Engineer: The surface our minibinder covers is a mostly helical face of the bacterial S23 ribosomal protein, where aromatic and aliphatic side chains lie among polar and charged ones.

The target sequence is: MESYKELMVWQKAIELVVKVYQITKTFPQQERYALTSQIQRAVTSIPANIAEGWGRGSTKEYIHHLKISRGSLMELETHLIVAQRLQYILNLESLKLIQQEIEVIGKMLNKLIISLEKRI

The 64-residue starting binder is: RITKEELAEIVEKELGIKPDLEEVAEFVDKLQDLFEDEEAFIAFSLRLYKTGKFEKMIEFAKEQ

Structure prediction before any mutation:
Amino acid sequence: MESYKELMVWQKAIELVVKVYQITKTFPQQERYALTSQIQRAVTSIPANIAEGWGRGSTKEYIHHLKISRGSLMELETHLIVAQRLQYILNLESLKLIQQEIEVIGKMLNKLIISLEKRI
Amino acid sequence: RITKEELAEIVEKELGIKPDLEEVAEFVDKLQDLFEDEEAFIAFSLRLYKTGKFEKMIEFAKEQ
């Protein structure tokens, strides 16, 4: 049953939201409605679409939402690279841990999507 | 910790929509303790509400 895997990836995505919101607190105020906003929107979208897909009535719709989560995860990863190169991120060890969690979540989403695709 | 009334007022002020207080109460009850920082929780809540995903997030969290 996929329920445990769905819960675990969602929980990790919530933890990722918390960590990402924390590292963006020190970004320059000029980014509040630009890079900071884009990062926070991308990371929030990840657990939101997992939950949205879970509540849908079909496996195809579930897969669709999980793919949206995966896209948001990749978007987040890109924005964090930009933030690092702009020197906005003060705690580089925290960033490294976040990037590792992004990789873990990405692998979990891929496995879940592949498993569900076998059912359709 | 933010109360359901406080979050509902913030949602209405920032988004121009009066939220269902019972829905906000469930959201606070299920999700606030996952956040270490009240400001982060408020910002997350606003973004989630704006996208219309409050209900599904609550449902998923309740099934856990």

How do they meet?

Analyst: Every complex here is a computed model, so structures and outcomes alike are predictions rather than measurements. The binder's helix 2 and the following loop cover target W10, I14, V17 and V18 and reach K25. Helix 3 lies against target Y21, Q40 and T44, while helix 4 meets target L7, W10 and the stretch from P47 to W54.

Engineer: With that design as the baseline, what does R47G do? This helix 3 arginine hydrogen-bonds to target Q40 and rests against T44.

Analyst: The swap is predicted to be deleterious, and the candidate has no reliable placement on the target. Glycine removes the side chain and may also loosen the helix.

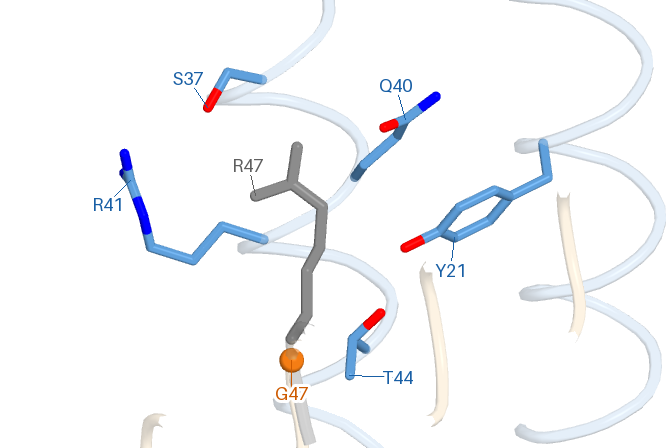
R47G near target Y21, Q40 and T44, with the old side chain gray, the new residue orange and target residues blue. These views use one predicted model apiece and draw its polar contacts as dashes; only those that persist from model to model count as bonds in the text.

Engineer: In helix 4, binder K53 touches target A48 and forms a salt bridge with E52. How does K53H fare?

Analyst: It comes out neutral in the prediction, so the baseline stays. Histidine still touches target A48 and hydrogen-bonds to E52, which plausibly substitutes for the charge pair.

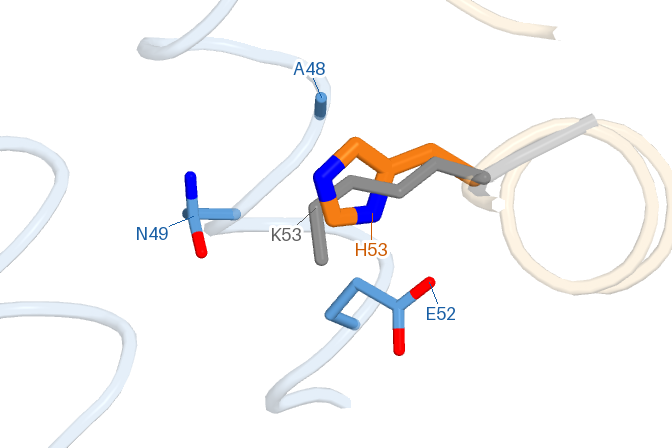
K53H beside target A48, N49 and E52.

Engineer: What about M57F? That helix 4 methionine sits against target W10, P47, A48 and A51.

Analyst: It scores far above the baseline and is carried forward. Phenylalanine contacts target W10, I14, P47 and A51, and its rigid ring probably fills this hydrophobic patch better. Elsewhere, binder F44 gains target Y21 and binder R47 gains target S37, while binder L31 leaves target W10 and binder K53 loses its salt bridge.

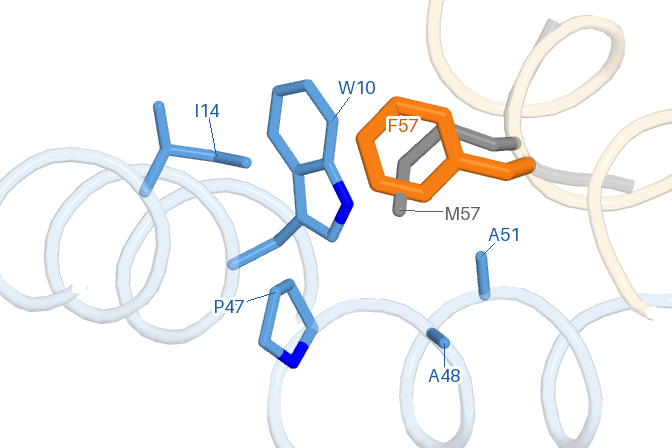
M57F among target W10, I14, P47, A48 and A51.

Engineer: Binder D37, in the loop before helix 3, makes a salt bridge with target K25. What happens with D37E?

Analyst: The candidate ranks far lower, and no dependable binding arrangement emerges. The charge is unchanged, so the extra length may be the difficulty.

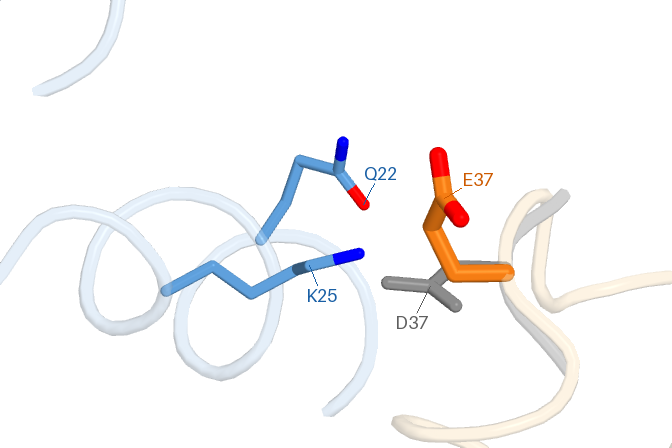
D37E beside target Q22 and K25.

Engineer: And D37Q+E63W? The aspartate pairs with target K25, and the helix 4 glutamate leans on target W54.

Analyst: The modelled interaction gets weaker. Glutamine touches target K25 without a salt bridge, and the new tryptophan stays against target W54. Losing the charge pair is a plausible cause, but the swaps cannot be judged separately.

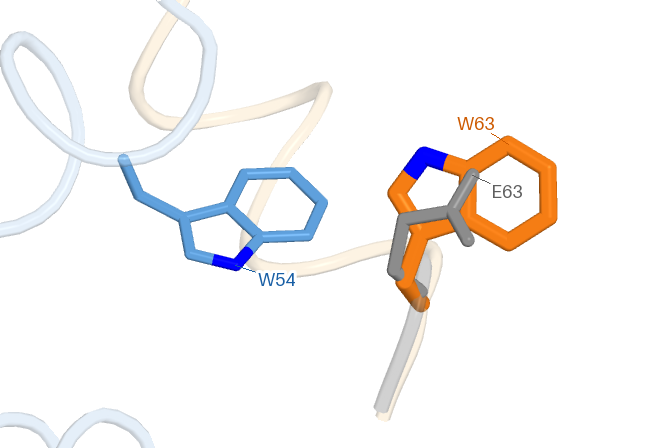
E63W beside target W54.

Engineer: How about A40F+E63S? Binder A40, in helix 3, only grazes target Y21, and binder E63 rests on target W54.

Analyst: The pair is computed to be favorable and joins the baseline. Phenylalanine spreads across target Y21, Q22 and K25, while serine just brushes W54, and binder A43 eases away from target Y21. The broader coverage may explain the gain, although neither swap appears alone.

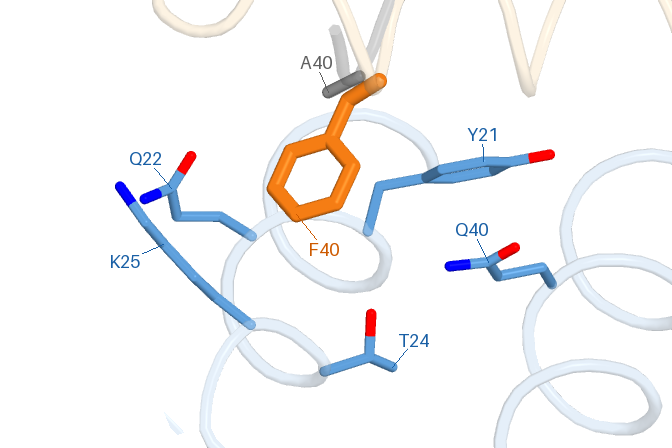
A40F near target Y21, Q22 and K25.

Engineer: Binder D37 still pairs with target K25. What does D37E do on this baseline?

Analyst: It scores below the baseline. Glutamate keeps the salt bridge here, so the contacts don't explain the loss. Both backgrounds suggest that the shorter aspartate suits this loop's geometry.

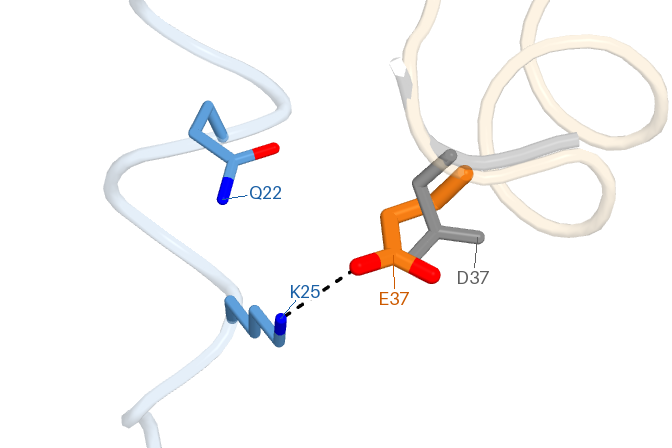
D37E with target Q22 and K25.

Engineer: Binder K53 now lies against target A48, N49 and E52. What comes of K53M?

Analyst: It is predicted to be strongly deleterious, leaving no trustworthy pose. Methionine has similar reach but lacks a polar tip. Since histidine is tolerated on the starting design, charge or hydrogen bonding near target E52 probably matters.

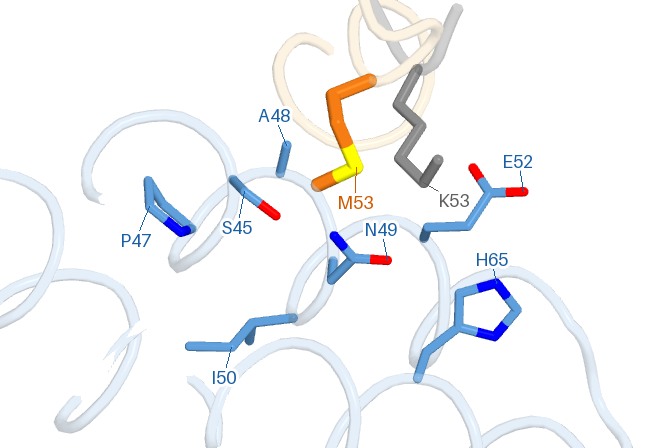
K53M laid onto the earlier design's pose, near target A48, N49, E52 and H65.

Engineer: And F57I, where the binder's ring contacts target W10, I14, P47 and A51?

Analyst: That ranks far lower, and the binder's placement becomes uncertain. Isoleucine is hydrophobic too, but it is shorter and branches near the backbone, so it likely cannot fill the same space.

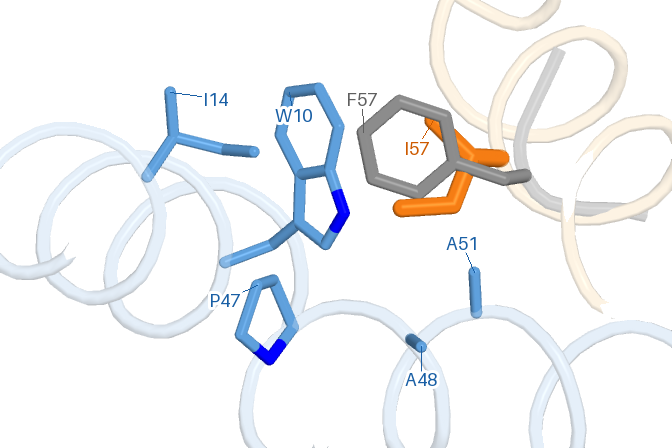
F57I among target W10, I14, P47 and A51.

Engineer: F40D puts an acid where the binder's ring covers target Y21, Q22 and K25. What follows?

Analyst: The predicted effect is neutral, and phenylalanine stays in the baseline. Aspartate keeps contact with target Y21 and forms a salt bridge with K25, while binder A43 and S63 settle against target Y21 and W54, respectively. Charge pairing may compensate for the lost ring.

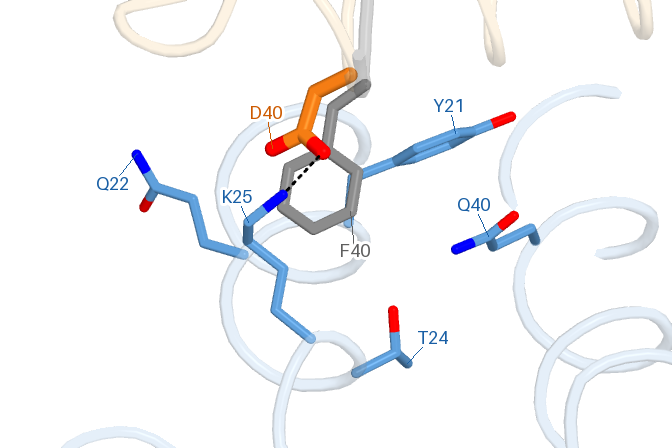
F40D near target Y21, Q22 and K25.

Engineer: Binder F44, in helix 3, nestles against target V17, Y21 and T44. How does F44W compare?

Analyst: The modelled interaction gets much weaker. Tryptophan keeps those partners, adds target I14 and hydrogen-bonds to T44. However, binder D37 loses its salt bridge to target K25, and binder L48 comes off target A48. The larger ring seems to make its contacts at the expense of others.

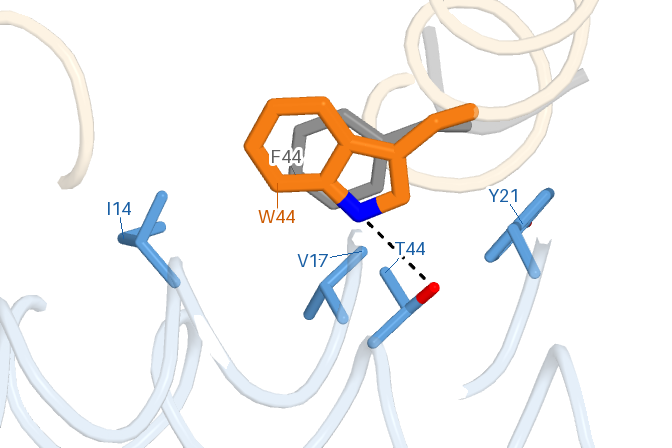
F44W among target I14, V17, Y21 and T44.

Engineer: What of F35Y? This binder loop residue covers target V17 and V18.

Analyst: It is computed to be highly unfavorable, with no convincing docked arrangement. Tyrosine adds only a hydroxyl, but valine side chains offer no hydrogen-bond partner, so burying it could be costly.

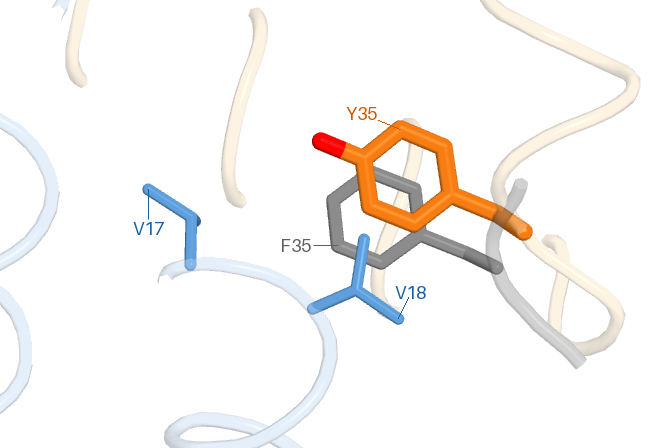
F35Y beside target V17 and V18.

Engineer: Binder A43, in helix 3, makes only glancing contact with target Y21. What does A43W give?

Analyst: A candidate that scores far below the baseline. Tryptophan reaches target Y21, Q40 and T44, but binder F40 shifts from target Q22 and K25 toward V17 and V18, and binder F35 trades target V17 for I14. The bulk probably disturbs how its neighbors fit.

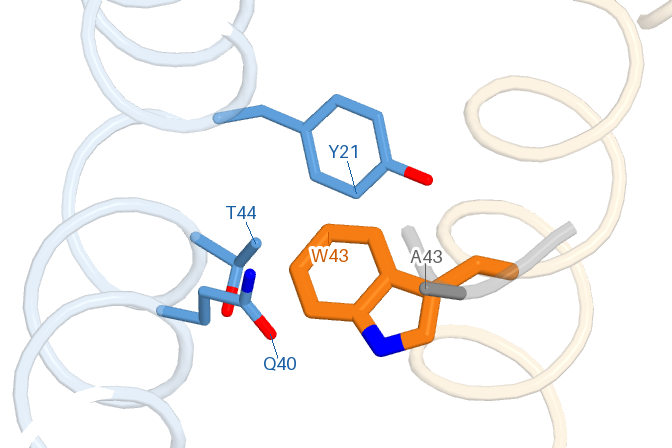
A43W near target Y21, Q40 and T44.

Engineer: Consider F40M+F57W. The first ring covers target Y21, Q22 and K25, and the second meets target W10, I14, P47 and A51.

Analyst: Together they rank far lower, and the model settles on no reliable pose. Tryptophan may be too large for the patch by target W10, though the methionine could contribute as well.

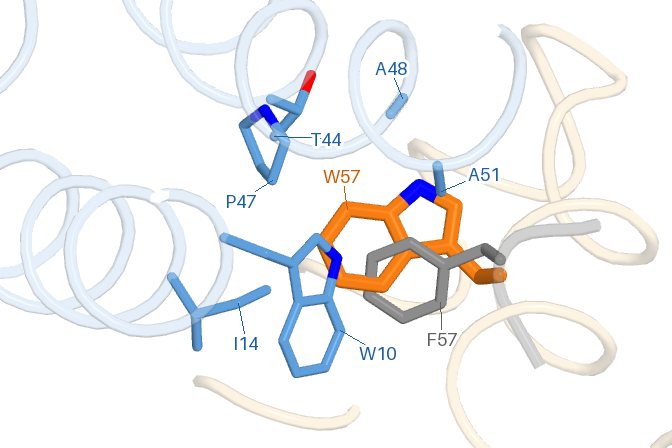
F57W among target W10, I14, P47 and A51.

Engineer: In helix 4, binder K56 touches target E52 and hydrogen-bonds to the backbone of G55. How about K56H?

Analyst: The swap is computed to be unfavorable. Histidine touches both residues, but its hydrogen bond goes to target E52 instead. Lysine's reach to the backbone, or its positive charge beside the acid, may suit this spot better.

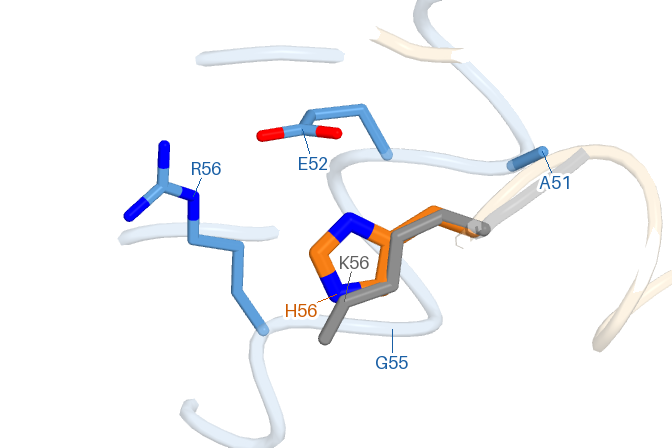
K56H near target A51, E52, G55 and R56.

Engineer: And R47N? The binder's arginine currently hydrogen-bonds to target S37 and Q40 and lies against T44.

Analyst: It is predicted to be beneficial and becomes the baseline. Asparagine gives up target S37 and Q40, keeps T44 and hydrogen-bonds to Y21. A short polar side chain may cost less to hold in place than arginine, while supplying contacts that glycine cannot.

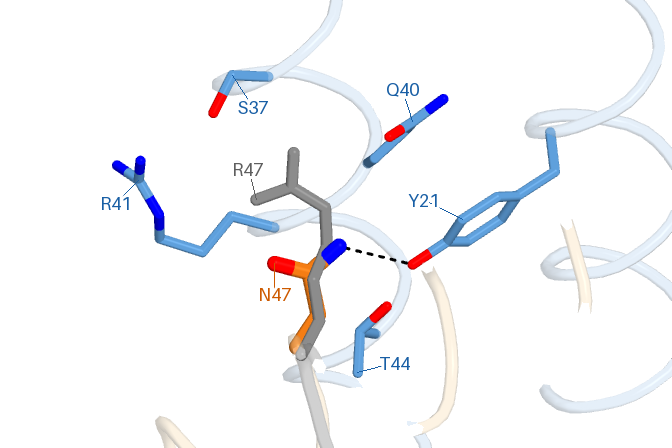
R47N near target Y21, S37, Q40 and T44.

Engineer: Which design comes out best overall?

Analyst: The one carrying A40F+R47N+F57's parent swap M57F+E63S, which ranks far higher than the start and has a confidently predicted interface.

Its sequence is: RITKEELAEIVEKELGIKPDLEEVAEFVDKLQDLFEDEEFFIAFSLNLYKTGKFEKFIEFAKSQ

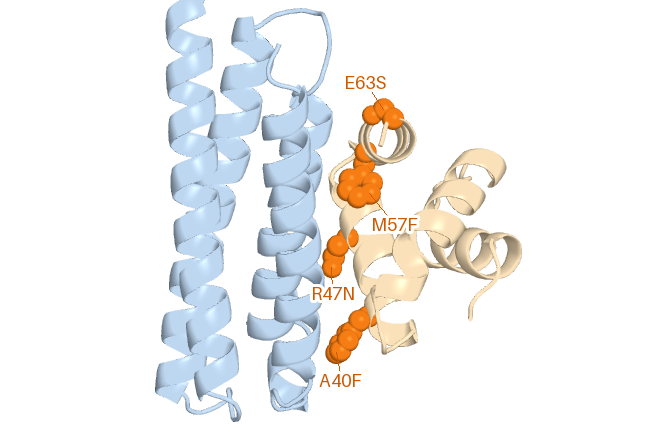
The final complex, with the target pale blue, the binder pale orange and side chains that differ from the start as orange spheres.

Engineer: So what does this target want from a binder?

Analyst: The predictions favor phenylalanine at binder positions 35, 44 and 57, covering the hydrophobic surface from target V18 and Y21 across to W10 and P47. Position 57 gives the largest isolated gain.

Around those rings, they favor well-matched polar groups: binder D37 paired with target K25, binder N47 bonded to target Y21, and binder lysines 53 and 56 near target E52, with histidine tolerated at 53. Binder position 40 accepts either phenylalanine or aspartate beside target Y21 and K25.

On the binder, they argue against tryptophan at 43 or 44, tyrosine at 35, isoleucine at 57, a longer acid at 37, glycine at 47, methionine at 53 and histidine at 56. Side chains that fit without displacing their neighbors tend to fare better than those that simply add contacts.